# A nanobody against a nuclear transport factor 2 family protein from Helicobacter

This site on a Helicobacter protein of the nuclear transport factor 2 family poses a mixed chemical problem. Aromatic and aliphatic side chains from its strands lie beside a helix bearing both nonpolar and charged groups. A binder must cover the greasy surface while finding partners for any polar atoms it removes from water.

The binder here is a nanobody. All structures and binding outcomes are computed predictions, and none has been tested by experiment.

Target sequence: MTNISEYEAIIEVINTYLKGANSGKSELMKPAFANNAIMQGTNKDGSIVSGSIENLYKVIDESGEAKGAKSHIDVLYIGESIASVRVMIENWHGLHFTDLHQLFKSNGQWKIVAKAYHTH

Starting nanobody: DVQLVESGGGLVQAGGSLRLSCAASGFTVSDANLYWGRQAPGKGREWVSFIFRILGWKAYASSVKGRFTISRDNAKNTLYLQMNNLKPEDTALYYCAKASRGKGPEADSWGQGTQVTVSS

Numbering runs sequentially along each chain and follows no antibody scheme. At the start, the binder's CDR2 loop lies against target Val59 on the helix and target Trp92, Leu95, Phe97 and Tyr117 on the strands. CDR3 meets the end of the helix at target Glu62 and Ser63. Every swap is made in the binder and judged against the working design, the best variant up to that round.

## CDR2 between helix and strands

Round 1. Following Asn33Ser + Ile54Val, predicted binding is reduced. Binder Ile54 rests against target Lys58, Val59 and Glu62, whereas Asn33 in CDR1 only grazes target Glu62. Valine is a carbon shorter and may cover the helix less well, but the variant cannot be placed reliably and neither swap is tested alone.

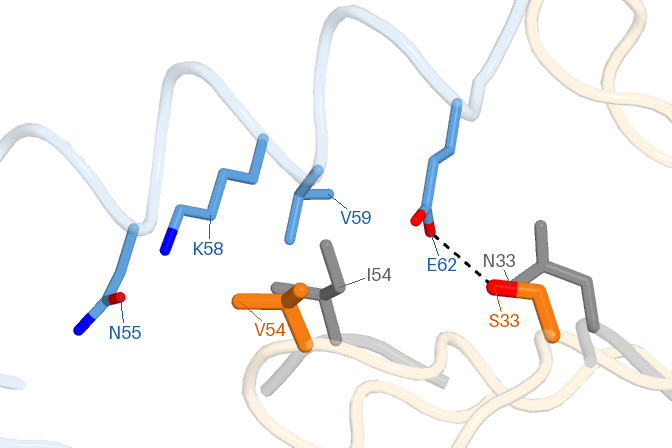
Asn33Ser + Ile54Val, with old side chains in gray, new ones in orange, and target Asn55, Lys58, Val59 and Glu62 in blue. Here and below, any dashes link polar atoms that lie close in one sampled model; the text goes by what most predictions agree on, which may be fewer bonds.

Round 2. Under Leu55Phe + Trp57Arg, modelled affinity moves downward. Binder Leu55 touches target Val49, Asn55 and Val59, and its backbone hydrogen-bonds to target Asn43. Binder Trp57 sits among target Val59, Trp92, Leu95, Phe97 and Tyr117, with hydrogen bonds to target Asn43 and Tyr117. No dependable binding geometry emerges for the variant. Extra bulk at 55, a charge in the nonpolar surroundings of 57, or both could be responsible.

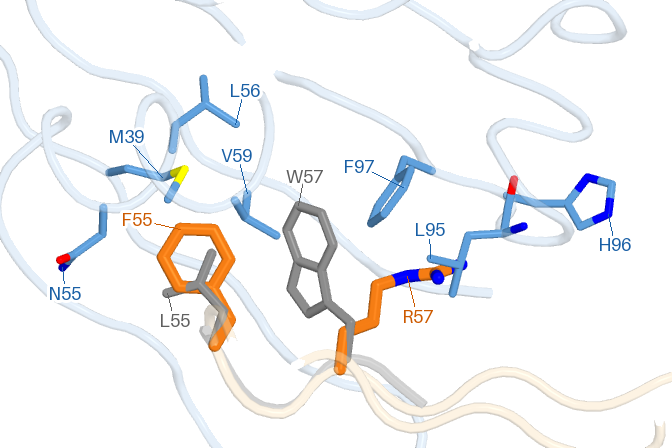
Leu55Phe + Trp57Arg, overlaid on the earlier design's pose, near target Met39, Val59, Leu95 and Phe97.

Round 3. Trp57Asp makes computed binding deteriorate sharply. A small carboxylate replaces the indole that spanned the target's aromatic patch, and the binder's position becomes uncertain. Aspartate covers little surface and is costly to strip of water, which probably makes it a poor partner for target Leu95 and Phe97.

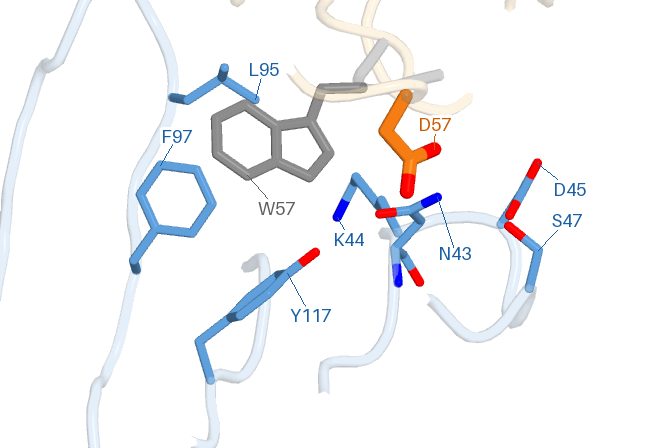
Trp57Asp, overlaid on the earlier design's pose, near target Asn43, Asp45, Leu95, Phe97 and Tyr117.

Round 4. The predicted outcome of Ile54Ala is a loss of binding. The variant has no well-defined placement, but a methyl group is unlikely to reach across target Lys58, Val59 and Glu62 as isoleucine does. Even charged residues offer hydrocarbon stems for packing, and position 54 seems to need enough length to use them.

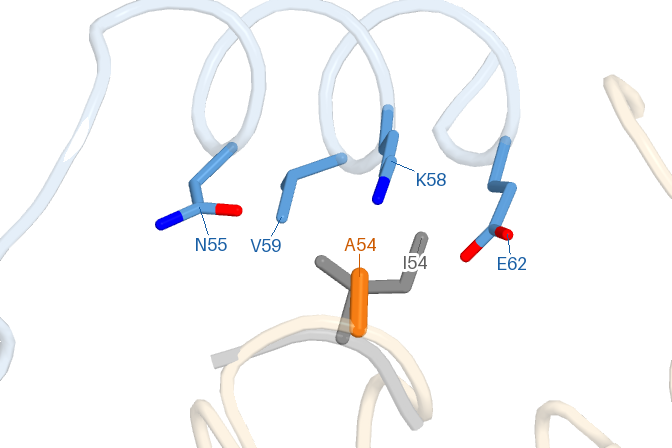
Ile54Ala beside target Asn55, Lys58, Val59 and Glu62.

Round 5. Leu55Ile + Gly56Asp is predicted to reduce affinity. Both binder positions adjoin target Asn43, which Leu55 engages through its backbone and Gly56 merely brushes. The new contacts cannot be established. Isoleucine branches closer to the backbone, while aspartate adds charge and removes glycine's flexibility, so either might disturb this turn.

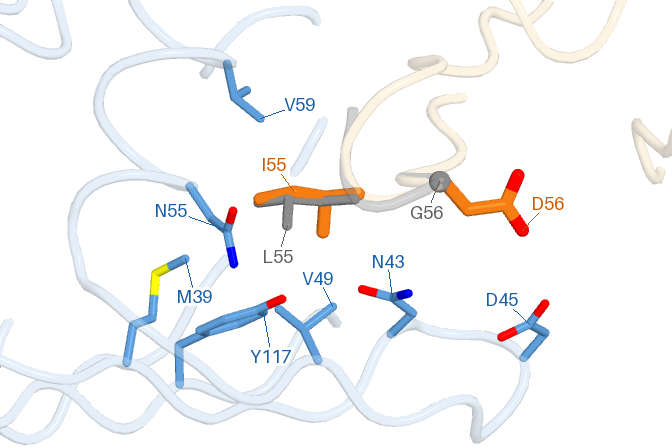
Leu55Ile + Gly56Asp among target Asn43, Asp45, Val49 and Val59.

Round 6. With Gly56Gln + Trp57Phe, the modelled binder appears to hold the target far less tightly. Phenylalanine stays aromatic but is smaller than tryptophan and has no ring NH to donate a hydrogen bond. Glutamine adds bulk near target Asn43. The pair yields no trustworthy structure, and their effects cannot be separated.

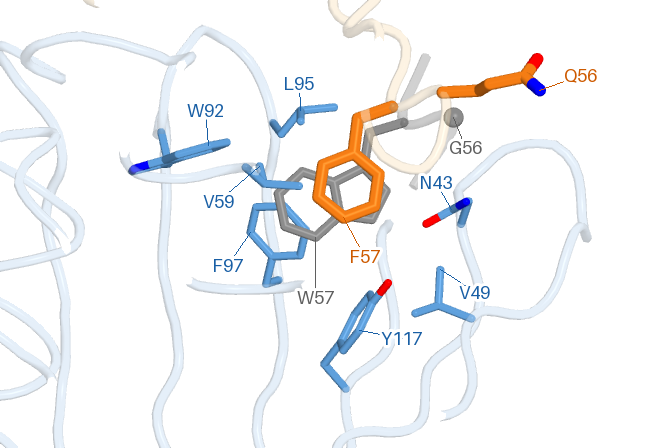
Gly56Gln + Trp57Phe with target Asn43, Trp92, Leu95, Phe97 and Tyr117.

Round 7. Following Phe52Trp, predicted binding is greatly enhanced. The binder's phenylalanine lay against target Val59, Ser63 and Trp92. Tryptophan contacts target Trp92, His93 and Leu95 and hydrogen-bonds to target Ser63. An indole offers a broad face with a polar edge, which plausibly suits this border between nonpolar and polar surface.

The gain comes despite the loss of the hydrogen bond from binder Trp57 to target Asn43 and the salt bridge from binder Arg101 to target Glu62. This variant replaces the start as the working design.

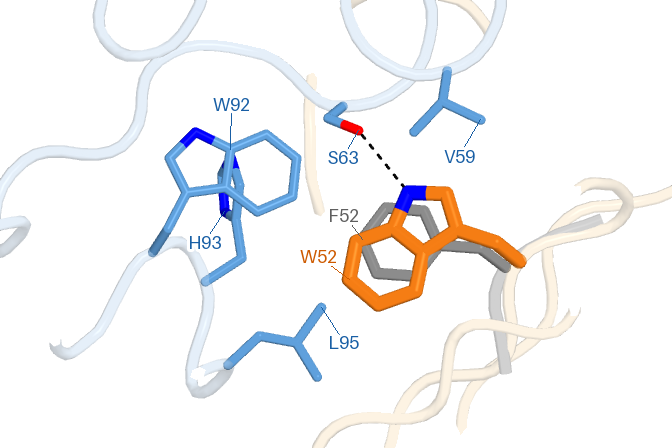
Phe52Trp among target Val59, Ser63, Trp92, His93 and Leu95.

Round 8. Under Leu55Glu, expected affinity falls steeply. In the working design, the leucine nestles against target Met39, Val49, Asn55 and Val59, while the glutamate variant finds no convincing fit. The likely cause is a negative charge brought into a largely nonpolar recess.

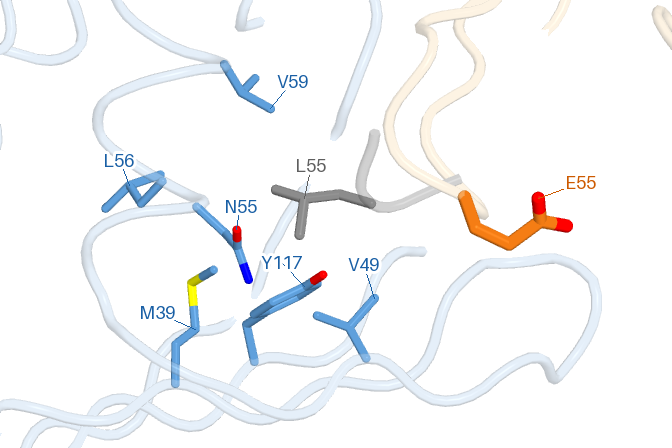
Leu55Glu, overlaid on the earlier design's pose, near target Met39, Val49, Asn55 and Val59.

## CDR3 and the end of the helix

Round 9. With Ser100Lys + Gly104Leu, computed binding improves. Binder residue 100 only skims target Glu62, before and after. Binder Leu104 keeps glycine's backbone hydrogen bond with target Ser63 and adds packing against that residue, a plausible source of the gain, though the swaps are not separated here.

Elsewhere, binder Arg101 regains its salt bridge to target Glu62, while binder Trp52 and Leu55 ease away from target Trp92 and Asn55, respectively. Both swaps are carried forward.

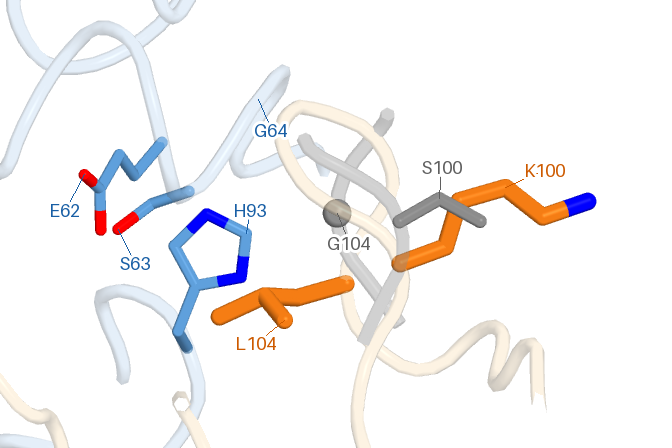
Ser100Lys + Gly104Leu near target Glu62, Ser63, Gly64 and His93.

Round 10. Arg101Lys is predicted to preserve affinity. Arginine lies along target Glu62 and pairs with its charge, whereas lysine hardly reaches it. Among other shifts, binder Trp52 loses packing with target Val59 and binder Leu55 recovers it with target Asn55. The salt bridge seems to add little net benefit, perhaps because water competes for both charges. The working design keeps arginine.

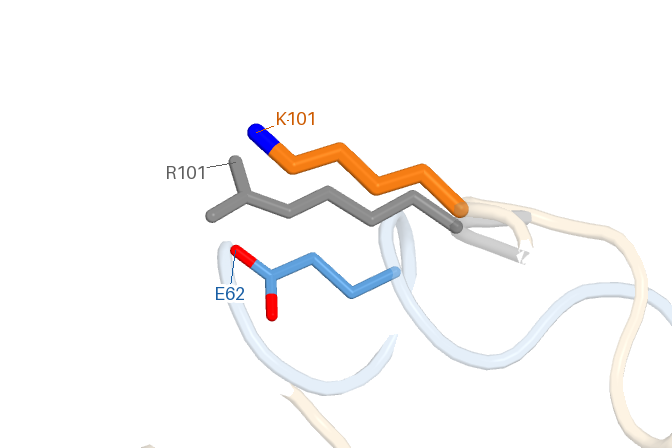
Arg101Lys beside target Glu62.

Round 11. With Gly102Arg + Leu104Gln, the binder is expected to bind much less tightly. Binder Gly102 and Leu104 form backbone-to-backbone hydrogen bonds with target Glu62 and Ser63, respectively, and the variant has no reliable arrangement on the target. A large side chain at 102 could obstruct that close approach, and glutamine gives up leucine's nonpolar tip. Either may contribute.

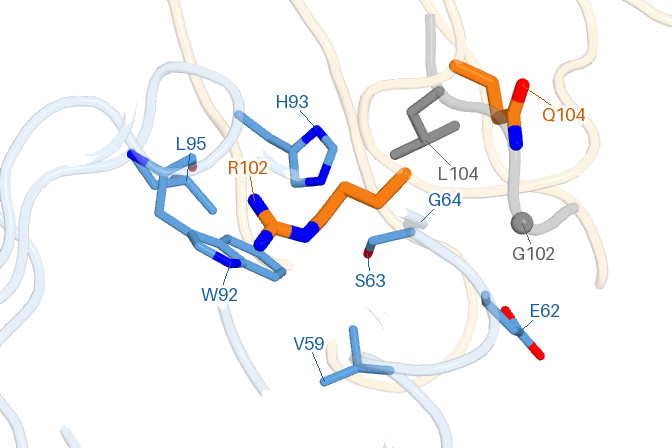
Gly102Arg + Leu104Gln, overlaid on the earlier design's pose, near target Glu62, Ser63, Trp92 and His93.

Round 12. Following Trp52Phe + Arg101Ala, modelled binding is reduced. Binder Phe52 contacts target Val59, Trp92 and Leu95 but lacks tryptophan's hydrogen bond to target Ser63 and its packing with target His93. Binder Ala101 retains only a glancing contact with target Glu62. Round 7 suggests that the smaller ring is costly, although shortening residue 101 may matter too.

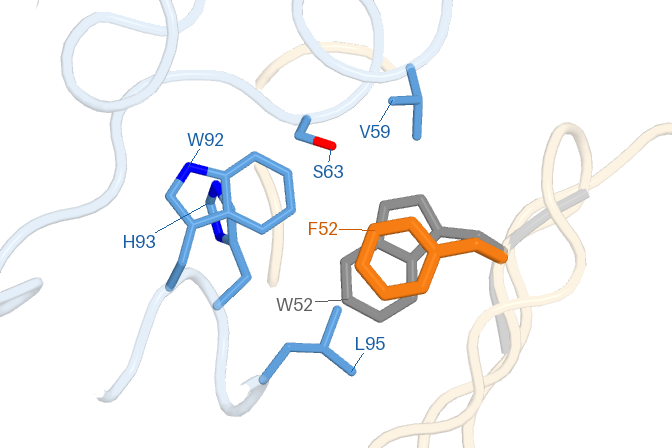
Trp52Phe among target Val59, Ser63, Trp92, His93 and Leu95.

Round 13. Under Lys100Ala, predicted affinity is essentially unmoved. Neither side chain does more than brush target Glu62. Lysine's charge and length therefore look dispensable, which points toward Leu104 as the useful part of round 9. Lys100 stays in the working design.

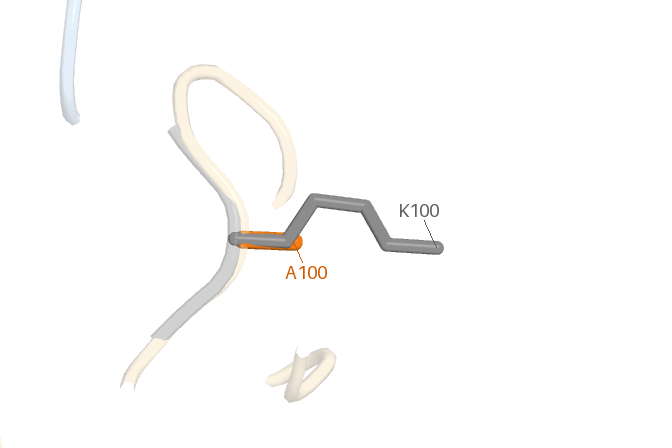
Lys100Ala, with no target residue close enough to be drawn.

## Both loops along the helix face

Round 14. With Ile54Leu + Arg101Val, computed binding improves over the working design. Binder Leu54 keeps isoleucine's contacts with target Lys58 and Val59 but lets go of target Glu62. Binder Val101 still leans on that glutamate, now without a salt bridge. Binder Lys65, in the framework, also comes near the like-charged target Lys44. These contacts do not explain the gain, and neither swap can claim it alone. Both enter the working design.

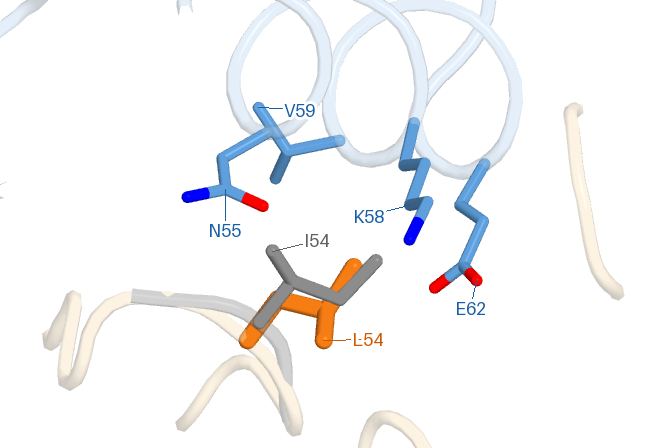
Ile54Leu beside target Asn55, Lys58, Val59 and Glu62.

Round 15. The expected outcome of Leu104Gly + Asp108Glu is a loss of binding. Glycine preserves the backbone hydrogen bond with target Ser63 but gives up the packing, and binder Trp52 slips away from target Val59. Binder residue 108 makes no lasting target contact in either form. Together with rounds 9 and 13, this suggests that the leucine side chain matters, though an indirect effect of Glu108 remains possible.

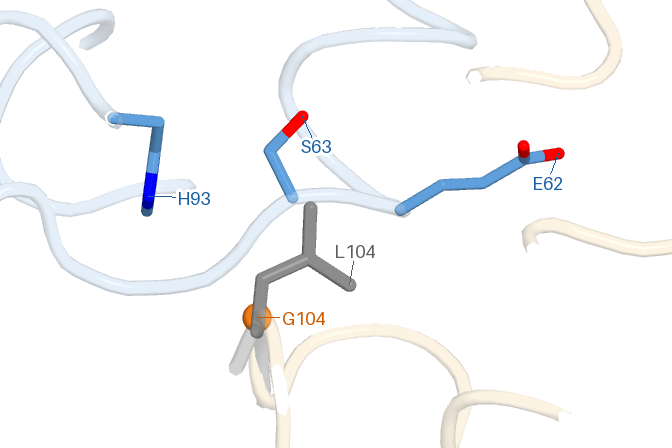
Leu104Gly near target Glu62, Ser63 and His93.

Round 16. Leu55Glu + Ala59Arg is predicted to reduce affinity severely. Binder Leu55 meets target Met39, Val49 and Val59, and binder Ala59 fits against target Gly94 and Leu95. Both swaps put charge on nonpolar surface, and the resulting complex is poorly defined. Given round 8, glutamate could account for the loss by itself, so arginine's share is unknown.

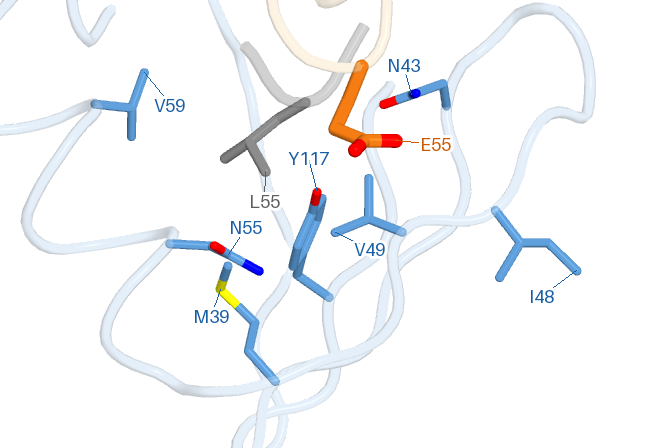
Leu55Glu, overlaid on the earlier design's pose, near target Met39, Asn43, Val49 and Val59.

Round 17. With Gly56Val + Lys100Val, the modelled binder appears to bind less tightly. Binder residues 56 and 100 remain in only marginal contact with target Asn43 and Glu62, respectively. Packing against target Glu62 passes from binder Arg53 to binder Leu54, hinting at a shift in CDR2. Since position 100 tolerates alanine, strain from a branched residue at 56 is a reasonable but unproven explanation.

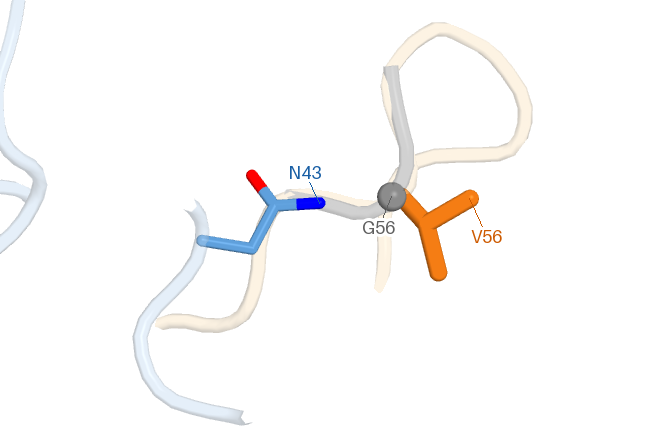
Gly56Val beside target Asn43.

Round 18. Following Val101Gly + Lys103Arg, predicted binding is reduced. Glycine loses valine's packing against target Glu62. Binder Lys103 grazes target Glu62 and Ser63, and arginine extends that light touch to target Ser23, Gly24, Asp61 and Gly64 without any firm contact. Binder Trp52 regains packing with target Trp92. Lost contact at 101 or a floppier loop may explain the decline, but neither swap is isolated, and neither is kept.

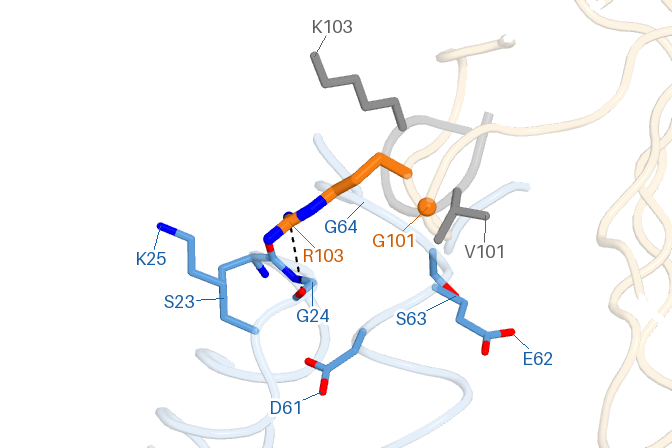
Val101Gly + Lys103Arg near target Ser23, Gly24, Asp61, Glu62, Ser63 and Gly64.

## The interface as a whole

The best design in the series is that of round 14, which carries Phe52Trp + Ile54Leu + Ser100Lys + Arg101Val + Gly104Leu. It is predicted to bind far better than the start, and its interface is modelled with confidence.

Final nanobody: DVQLVESGGGLVQAGGSLRLSCAASGFTVSDANLYWGRQAPGKGREWVSFIWRLLGWKAYASSVKGRFTISRDNAKNTLYLQMNNLKPEDTALYYCAKAKVGKLPEADSWGQGTQVTVSS

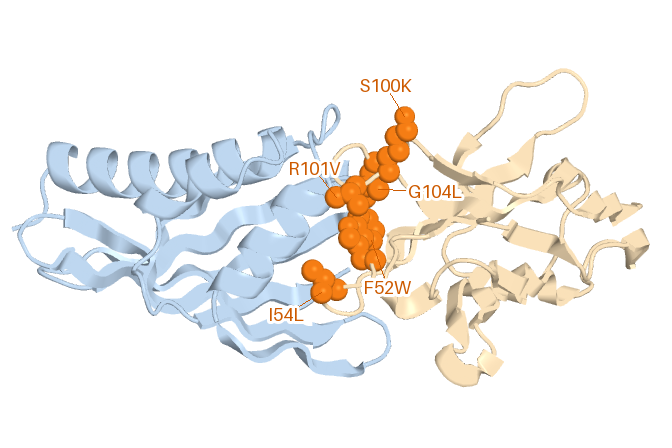
The final complex, with the target in pale blue, the binder in pale orange, and side chains that differ from the start as orange spheres.

The predictions favor a CDR2 that presents large nonpolar side chains. Tryptophan at binder position 52 joins packing against target Val59, His93 and Leu95 with a hydrogen bond to target Ser63. Tryptophan at 57 covers the aromatic patch and hydrogen-bonds to target Tyr117. Position 54 suits a full-sized aliphatic residue against the helix, and leucine at 55 fills the space beside target Met39, Val49 and Val59.

In CDR3, the predictions favor keeping the backbone hydrogen bonds to target Glu62 and Ser63, with glycine at binder position 102 and leucine at 104. Positive charge appears optional at 100 and 101. Valine serves at 101, while binder Arg53, which is never varied, supplies a salt bridge to target Glu62.

The clearest things to avoid are acidic side chains at binder positions 55 and 57 and a truncated one at 54. Every variant that replaces binder Gly56 or Gly102 also fares worse, although always with a second swap, so keeping those glycines is the cautious choice. Overall, the predictions favor close nonpolar packing and well-placed hydrogen bonds over added charge.